Fitting an antibody to a Streptomyces DUF4873 protein

How do you grip a surface that is oily in one place and charged in the next? That is the problem at this site on a DUF4873 domain-containing protein from Streptomyces, where aromatic rings and prolines lie among acidic and basic side chains. A binder has to cover the oily groups without stranding the charges away from water or a partner. Ours is an antibody Fv, a pair of heavy-chain and light-chain variable domains. Every structure and binding effect here comes from computation, and none has been measured.

The target is: MSTYQGPATFLVDGVGNATEAELQARASGDGKSWSGWIEASPDVFWKAYRGEELRLRMPDGREGRVVVSDVDPTGFLKVTGGGPAPF

The starting antibody is: VH: QVHLVQSGAEVKEPGSSVTVSCKASGGSLGSQAISWVRQAPGQGLEWMGGISPSRGTTTSAQRFQGRVTFTADESTTTVYMDLSSLRSDDTAVYYCARFELEFPNKETKHENTLKISWGQGTLVTVSS VL: EIVMTQSPATLSLSSGERATLSCRASRSVDYGLAWYQQKPGQAPRLLIYDADNLQTGFSARFAGSGSGTEFTLTISSLQSEDSAIYYCQQLYYMVPFTFGQGTKVEIK

Predicted complex (target, then binder):
């Protein structure tokens, strides 16, 4: 199981939003899965709620497509990757 | 569909404590926060605080700091509000409320899912 | 933090009249605003979400509008069953979610 804790860029329809991420990746029955929590301001939360394509970009430029799978209204979104972990 | 069912009415003495339960029947507690709101007789709605079961985080309004505690028990799908050092102006109907939010994705077509589901309310009367 | 201010405090109208209720936020809440209807002895009922979406089960006589700091709830033809207190609530700053003080609507 790999983990990442640190800065990232949350892309909402191609528009980047700086965040802090706490992610983990592990093997699942049909392949690798990854998920975790990212910080999101109210503006970013509402953009993501209305957005069509969400991605998470690591500091080294690797990206993965995500969906929002949970919310903590104190300012966090849970994201789940749709493909290989970018970390 | 999740329904929030609260414990029954209580009559309390000043200085005592009360625990109000809020059970999410027909499902799990879910991922979104459970908030607590109260309404004194003839008054408006006042947010007290809440708990996010998935992260285990709690918040409380400043005026209740030190007197209110929120806990969750996922095995029984129940959240609890404990209010201590009761006084007569704590007489109110206490509601639990669940923030229902579901992000759209390719597999779901949901009309605007930002909602709050309310429990039926629990009257707490603090005598004298 | 966020203050939600409703006006008027009480709105007394005749059956069939158009009611207009205002809600003002101290900071922009974008479209993150809900309206609730509360009748005596009942929990609040969600009426409008996302500023202008009518909740299933309410008459099309109810309409919400606005964004940012100024929002309006209208009742196009007031009926006796519409007598209630109406609250706005902002959901943009989700903790705390805060309410206006309410507008009482009554039939003369």
């Amino acid at each position: 199981m790999s983990t990442y804790q640190g800065p990232a860029t949350f892309l909402v329809d191609g528009v980047g939003n700086a965040t802090e991420a706490e992610l983990q990746a592990r093997a699942s029955g049909d392949g690798k899965s990854w998920s975790g929590w990212i910080e999101a301001s109210p503006d970013v939360f509402w953009k993501a709620y209305r957005g069509e394509e969400l991605r998470l970009r690591m500091p080294d430029g690797r990206e993965g497509r995500v969906v929002v799978s949970d919310v903590d209204p104190t300012g966090f979104l849970k994201v789940t990757g749709g493909g290989p972990a970018p970390f | 569909q999740v329904h929030l069912v609260q414990s029954g009415a209580e009559v309390k003495e000043p200085g005592s404590s009360v625990t109000v339960s809020c059970k999410a029947s027909g499902g799990s507690l879910g991922s979104q926060a459970i908030s607590w709101v109260r309404q004194a007789p003839g008054q408006g709605l006042e947010w007290m605080g809440g708990i996010s079961p998935s992260r285990g985080t709690t918040t409380s309004a400043q005026r209740f700091q030190g007197r209110v505690t929120f806990t969750a028990d996922e095995s029984t799908t129940t959240v609890y509000m404990d209010l201590s050092s009761l006084r007569s102006d704590d007489t109110a109907v206490y509601y639990c409320a669940r923030f229902e939010l579901e992000f759209p994705n390719k597999e779901t077509k949901h009309e605007n899912t930002l909602k709050i589901s309310w429990g039926q309310g629990t009257l707490v009367t603090v005598s004298s | 933090e966020i203050v939600m201010t409703q006006s008027p405090a009480t709105l007394s109208l005749s059956s069939g009249e158009r009611a207009t209720l205002s809600c003002r936020a101290s900071r922009s809440v974008d479209y993150g605003l809900a309206w609730y209807q509360q009748k005596p002895g009942q929990a609040p009922r969600l009426l409008i979400y996302d500023a202008d979406n009518l909740q299933t089960g309410f008459s099309a006589r109810f309409a919400g509008s606005g964004s940012g700091t100024e929002f309006t709830l209208t009742i196009s033809s007031l009926q006796s069953e519409d007598s209630a207190i109406y609250y706005c609530q902002q959901l943009y700053y989700m903790v705390p979610f805060t309410f206006g003080q309410g507008t009482k609507v009554e039939i003369k």

Numbering runs sequentially along each chain, without a standard antibody scheme. Antibody residues are labelled heavy-chain or light-chain, and all others belong to the target. Each mutant is built on, and compared with, the current lead, which at first is the starting antibody.

What happens with light-chain Tyr92→Phe? This CDR-L3 tyrosine lies against the target's Pro42, Asp43 and Trp46 and hydrogen bonds to the Asp43 backbone. Predicted affinity is about the same, so the change is left behind. Phenylalanine keeps Pro42 and Trp46 but loses Asp43, and the pose shifts, trading contacts elsewhere. The hydroxyl seems dispensable.

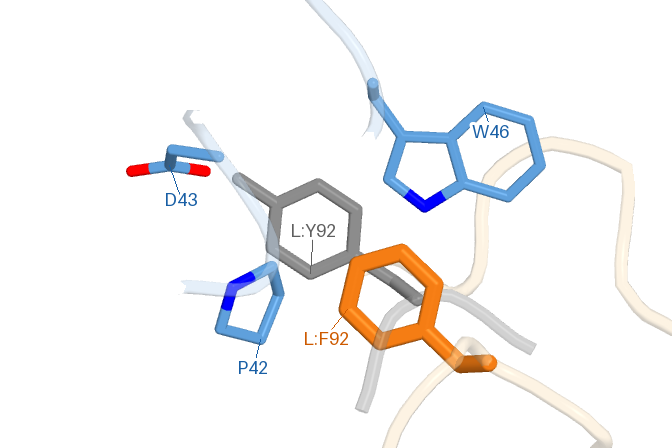
Light-chain Tyr92→Phe beside Pro42, Asp43 and Trp46, with the old side chain gray, the new one orange and target residues blue. The close-ups each come from a single predicted structure, whose polar contacts are dashed; some don't hold up in repeat predictions, and the text doesn't count them.

What about heavy-chain Ser31→Thr, where the CDR-H1 serine hydrogen bonds to Asp70? Computed binding holds steady, and serine stays. Threonine makes the same bond, and its extra methyl apparently adds little.

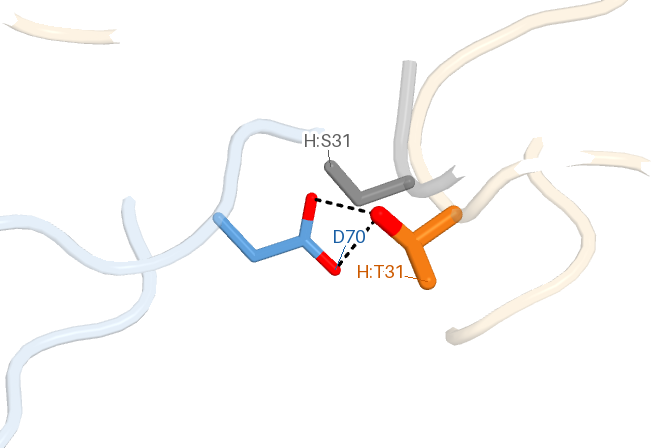
Heavy-chain Ser31→Thr beside target Asp70.

How does light-chain Tyr92→Lys fare, replacing the ring against Pro42, Asp43 and Trp46 with a flexible, positive side chain? It ranks far worse and is dropped. The complex cannot be placed with confidence, so we have no new contacts to read. Since phenylalanine is tolerated, the likely need is a flat surface against proline and tryptophan, which a charge near Asp43 cannot replace.

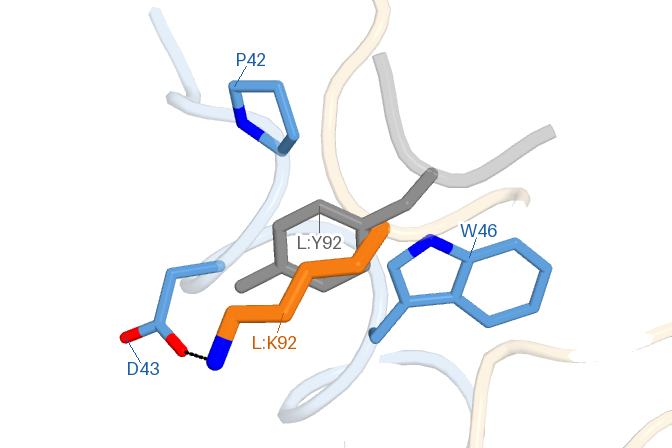
Light-chain Tyr92→Lys with target Pro42, Asp43 and Trp46.

Does heavy-chain Thr57→Asn matter, given that this CDR-H2 threonine hydrogen bonds to Asp72? The mutant scores level with the current lead and is not kept. Asparagine bonds to Asp72 too, suggesting that either small donor will serve.

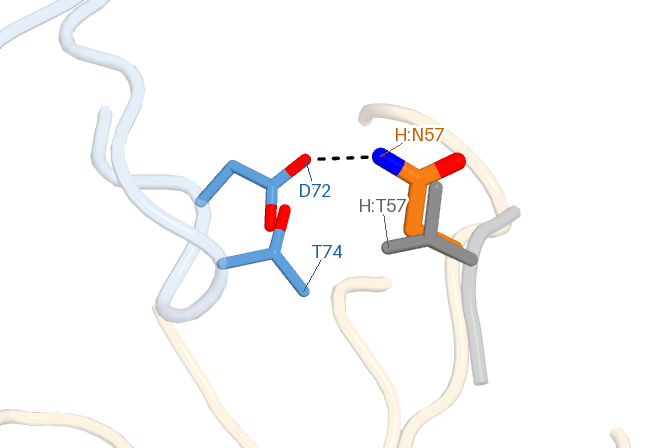
Heavy-chain Thr57→Asn near target Asp72 and Thr74.

What if we pair heavy-chain Thr113→His with light-chain Tyr31→Glu? The CDR-H3 threonine makes a backbone hydrogen bond with Tyr49, and the CDR-L1 tyrosine grazes Arg50. Predicted affinity hardly moves, and neither change is retained. Histidine rests against Tyr49 and glutamate forms a salt bridge with Arg50, but the backbone bond goes, as does the bond from heavy-chain Ser54 to Asp70. The gains and losses may simply cancel.

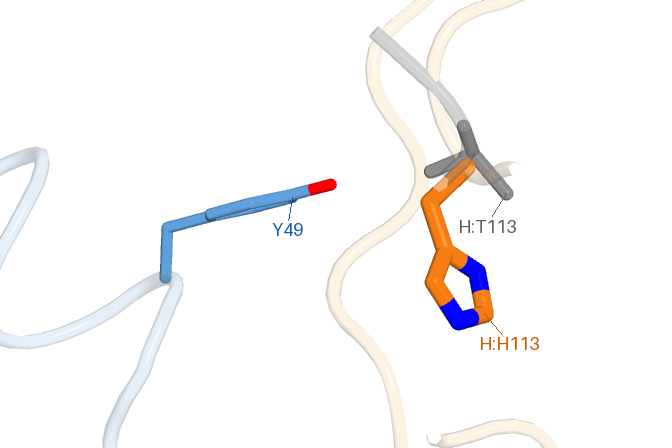
Heavy-chain Thr113→His beside target Tyr49.

What does light-chain Met94→Phe do, where the CDR-L3 methionine touches Phe45 and Pro73? The ranking is essentially unchanged, so methionine remains. The ring keeps both partners and adds Gly75, and two other antibody rings reach Pro73. Hydrogen bonds to Asp70 and the Asp43 backbone disappear, however, perhaps offsetting the added packing.

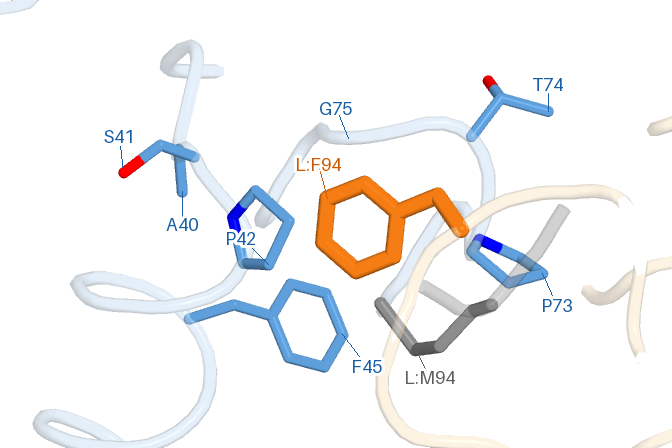
Light-chain Met94→Phe among target residues including Phe45, Pro73 and Gly75.

What should we expect from heavy-chain Asn112→Ala with light-chain Tyr31→Phe? The CDR-H3 asparagine only brushes Tyr49, and the tyrosine only brushes Arg50. Predicted affinity increases, and this mutant becomes the current lead. Alanine settles against Tyr49, while phenylalanine has no consistent target contact. A methyl may suit the Tyr49 ring better than a polar amide does, though we cannot divide the credit between the two changes.

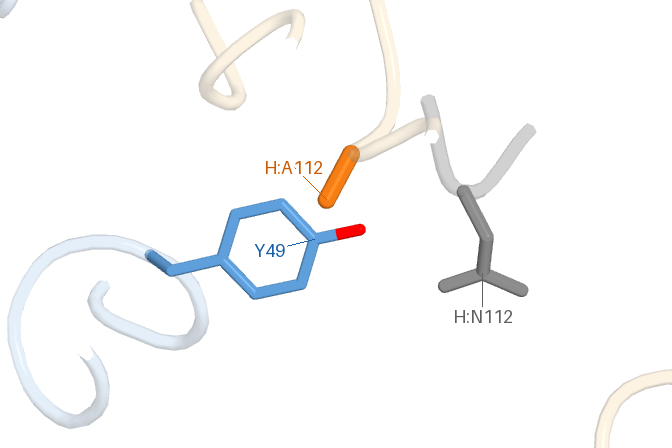
Heavy-chain Asn112→Ala beside target Tyr49, with the old binder laid onto the new pose.

And heavy-chain Thr113→Val with light-chain Met94→Trp? In the current lead, the threonine skims Tyr49 and the methionine touches Phe45, Trp46 and Pro73. Computed binding goes down, and both changes are discarded. Valine still only skims Tyr49, while tryptophan meets Pro42, Phe45, Val71 and Pro73. The pose shifts, and heavy-chain Phe103 loses Phe45, Ala48 and Tyr49. The bulky indole may be displacing the antibody, although valine could contribute.

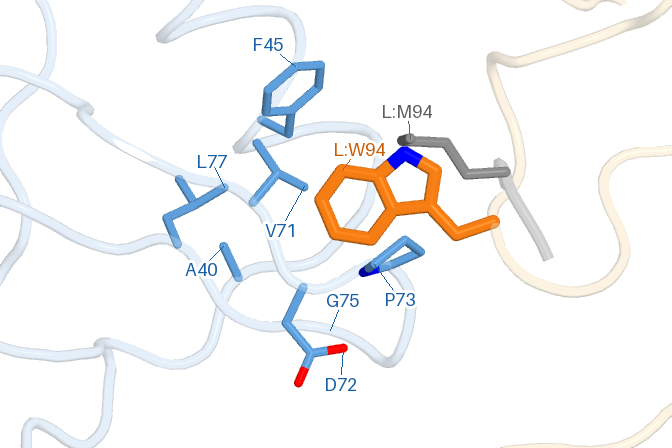
Light-chain Met94→Trp among target residues including Phe45, Val71 and Pro73.

Where do heavy-chain Ser31→Lys and heavy-chain Ala112→Met take us? The serine hydrogen bonds to Asp70, and the alanine sits against Tyr49. The pair scores below the current lead and is set aside. Lysine makes only glancing contacts, with no salt bridge to Asp70, while methionine touches Tyr49 and Val68. In a shifted pose, heavy-chain Leu101 loses Phe45 and Tyr49, and heavy-chain Thr57 loses its bond to Asp72. Either longer side chain could be responsible.

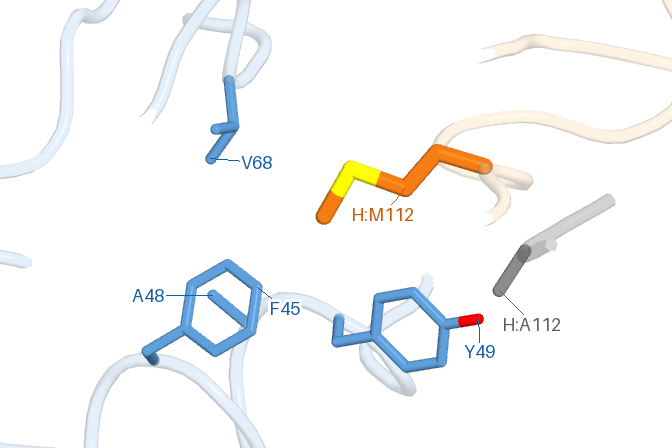
Heavy-chain Ala112→Met near target Phe45, Ala48, Tyr49 and Val68.

How does light-chain Met94→Leu compare, at that contact with Phe45, Trp46 and Pro73? Predicted affinity decreases, so we keep methionine. Leucine holds Phe45 and Pro73 but misses Trp46. As phenylalanine was tolerated earlier, leucine's shorter reach or branched shape may be the trouble.

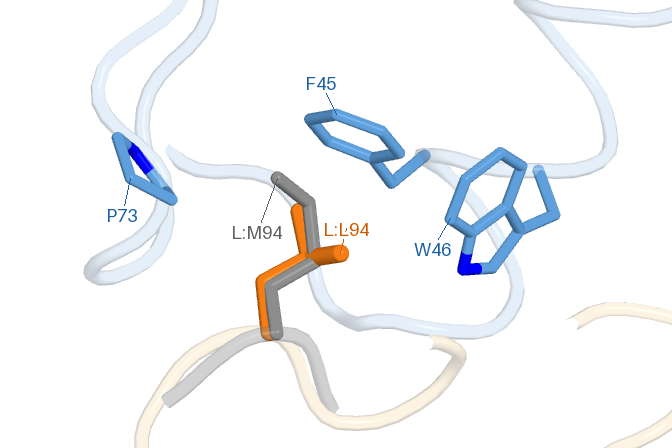
Light-chain Met94→Leu with target Phe45, Trp46 and Pro73.

What comes of heavy-chain Ser54→Val, where the CDR-H2 serine hydrogen bonds to Asp70? It ranks worse and is not adopted. Valine cannot make that bond and merely grazes Trp37. Earlier mutants lose the same bond at no net cost, so part of the penalty may come from setting a branched, oily group beside a carboxylate.

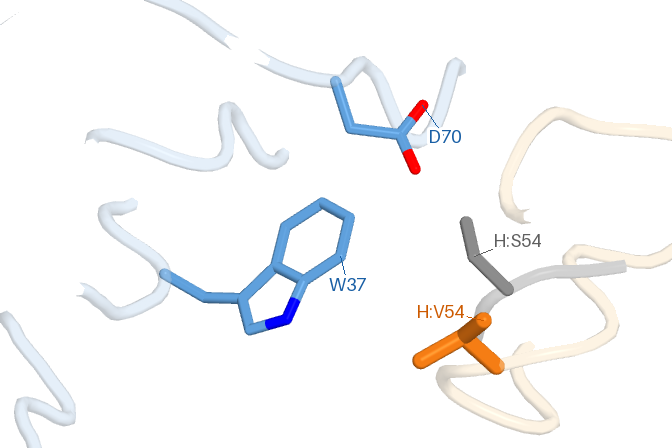
Heavy-chain Ser54→Val near target Trp37 and Asp70.

What about heavy-chain Leu101→Phe, in CDR-H3, where leucine lies against Phe45, Trp46 and Tyr49? Computed binding goes up, giving a new current lead. Phenylalanine contacts Phe45 and Tyr49, and heavy-chain Thr113 regains its backbone hydrogen bond with Tyr49. The new residue has no additional partners, so the benefit probably lies in how a ring fits among rings and positions its loop.

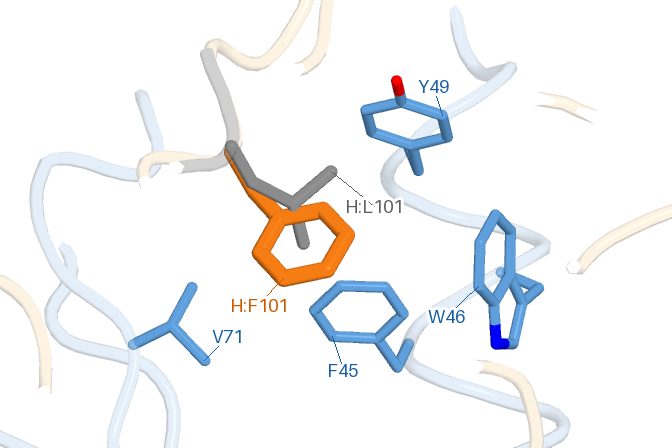
Heavy-chain Leu101→Phe with target Phe45, Trp46, Tyr49 and Val71.

How does the same substitute fare in heavy-chain Ala112→Phe, where alanine touches Tyr49? Predicted affinity decreases sharply, and alanine stays. The new ring does meet Tyr49, but heavy-chain Phe101 and light-chain Asp50 both lose hold of that tyrosine. A large residue here seems to crowd out its neighbours, which would also fit the methionine mutant.

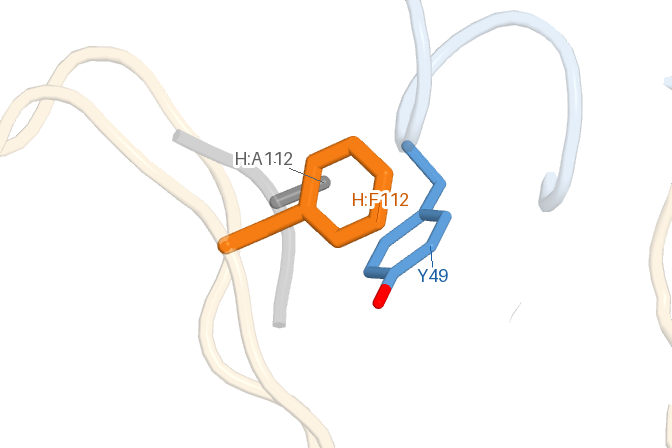
Heavy-chain Ala112→Phe beside target Tyr49.

What follows from light-chain Gly32→Ala with light-chain Pro96→Thr? The CDR-L1 glycine hardly reaches Trp46, and the CDR-L3 proline has no lasting target contact. This mutant scores above the current lead and replaces it. Alanine and light-chain Phe31 now both lie against Trp46, heavy-chain Phe103 reaches Leu77, and heavy-chain Pro104 meets Arg50, though light-chain Val95 leaves Pro73. The added methyl plausibly fills a gap. Threonine stays clear of the target but could reshape its loop, so the credit belongs to the pair.

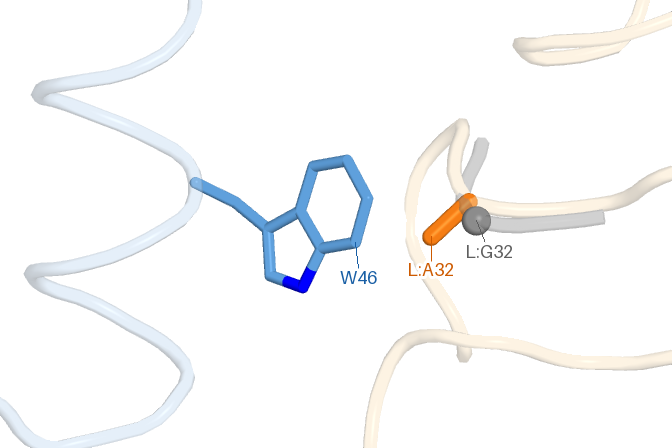
Light-chain Gly32→Ala beside target Trp46.

What about heavy-chain Ser31→Asn with light-chain Val95→Lys? The serine now only grazes Asp70, and the valine touches Thr74. Computed binding stays about where it is, and neither change carries forward. Asparagine brushes Ser69, Asp70 and Val71, while lysine keeps the Thr74 contact. Both positions probably have enough room to tolerate these side chains.

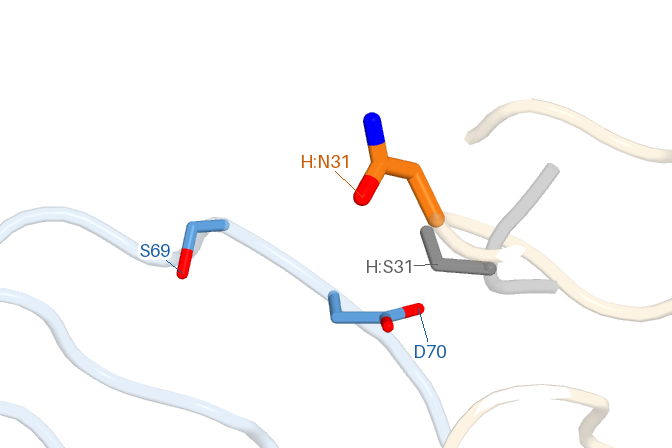
Heavy-chain Ser31→Asn near target Ser69 and Asp70.

What does heavy-chain Pro104→Ala do, where the CDR-H3 proline rests against Tyr49 and Arg50? The mutant ranks better and takes over as the current lead. Alanine keeps Arg50 and forms a backbone-to-backbone hydrogen bond with Tyr49. Heavy-chain Lys106 forms another with Glu52, and heavy-chain Ala112 reaches Arg50. Proline has no backbone NH and restricts the chain, so replacing it likely lets the loop pair with the target's main chain.

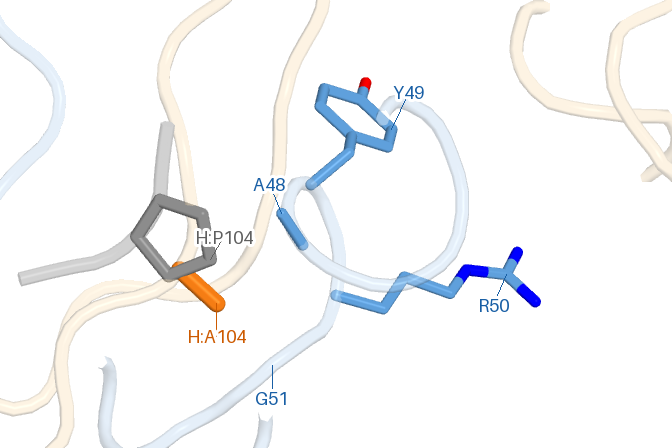
Heavy-chain Pro104→Ala beside target Ala48, Tyr49, Arg50 and Gly51.

And if we combine heavy-chain Ala104→Pro with light-chain Met94→Leu? The alanine bonds to the Tyr49 backbone and touches Arg50, and the methionine contacts Phe45 and Pro73. Predicted affinity decreases, so both changes are rejected. Leucine keeps the same partners, but with proline back, the backbone bonds to Tyr49 and Glu52 vanish. That supports our reading of the loop, although leucine, unfavourable on its own earlier, may share the blame.

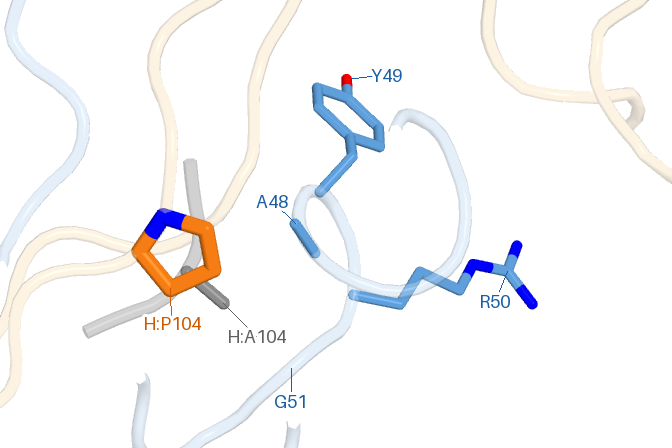
Heavy-chain Ala104→Pro beside target Ala48, Tyr49, Arg50 and Gly51.

How do heavy-chain Ser52→Ala and light-chain Tyr49→Trp fare together? The CDR-H2 serine touches Asp72, and the framework tyrosine just reaches the target's own Tyr49. Computed binding goes down, and the current lead stands. Alanine still touches Asp72, while tryptophan contacts the target's Trp46 and Tyr49 and hydrogen bonds to the latter. Yet light-chain Phe31 loses Trp46, heavy-chain Ala112 loses Arg50, and heavy-chain Leu114 loses its backbone bond with target Tyr49. Crowding is plausible, but the missing serine hydroxyl could also matter.

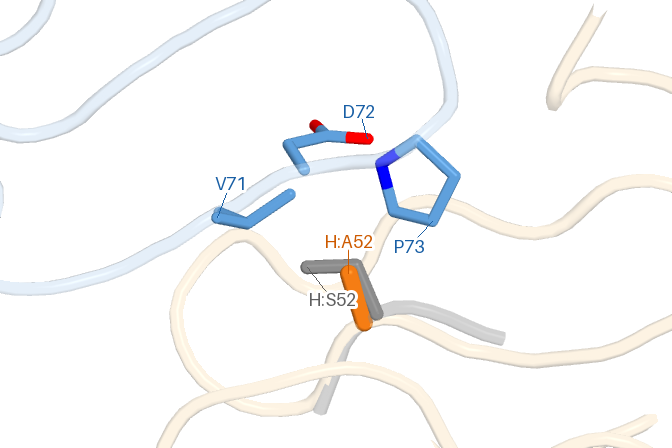
Heavy-chain Ser52→Ala near target Val71, Asp72 and Pro73.

The best design overall is therefore the lead established by heavy-chain Pro104→Ala. It also carries heavy-chain Leu101→Phe and Asn112→Ala, and light-chain Tyr31→Phe, Gly32→Ala and Pro96→Thr. It ranks far better than the starting antibody in predicted binding, with a confidently modelled interface.

Its sequence is: VH: QVHLVQSGAEVKEPGSSVTVSCKASGGSLGSQAISWVRQAPGQGLEWMGGISPSRGTTTSAQRFQGRVTFTADESTTTVYMDLSSLRSDDTAVYYCARFEFEFANKETKHEATLKISWGQGTLVTVSS VL: EIVMTQSPATLSLSSGERATLSCRASRSVDFALAWYQQKPGQAPRLLIYDADNLQTGFSARFAGSGSGTEFTLTISSLQSEDSAIYYCQQLYYMVTFTFGQGTKVEIK

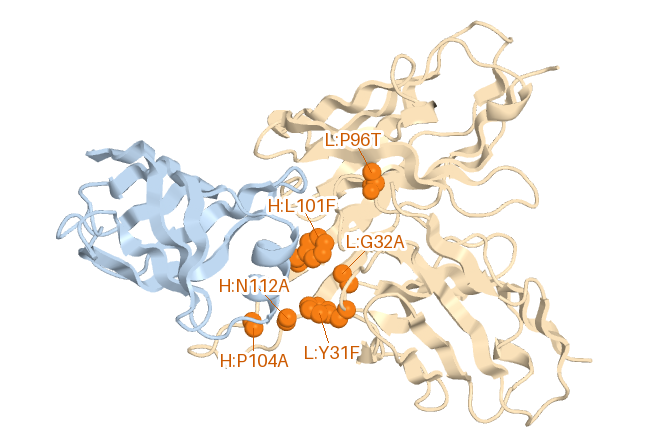
The whole final complex, with the target pale blue, the binder pale orange and side chains that differ from the start shown as orange spheres.

So what does this target want? The predictions favor hydrophobic cover for Phe45, Trp46 and Tyr49, supplied by phenylalanines at heavy-chain 101 and 103 and an aromatic ring at light-chain 92, with methionine at light-chain 94 spanning Phe45 and Pro73. Between these larger groups, the favored designs have alanines at heavy-chain 112 and light-chain 32. Heavy-chain 104 appears to need a free backbone NH, letting CDR-H3 pair with the main chain at Tyr49 and Glu52.

Around that core, the predictions favor small hydrogen-bond donors at heavy-chain 54 and 57, facing Asp70 and Asp72. The final model also has salt bridges from heavy-chain Arg55 to Asp72 and heavy-chain Glu107 to Arg65, though no mutant tests them. The choices to avoid are lysine at light-chain 92, leucine at light-chain 94, valine at heavy-chain 54, proline at heavy-chain 104 and bulk at heavy-chain 112. Above all, be wary of a large side chain that wins contacts of its own while costing its neighbours theirs.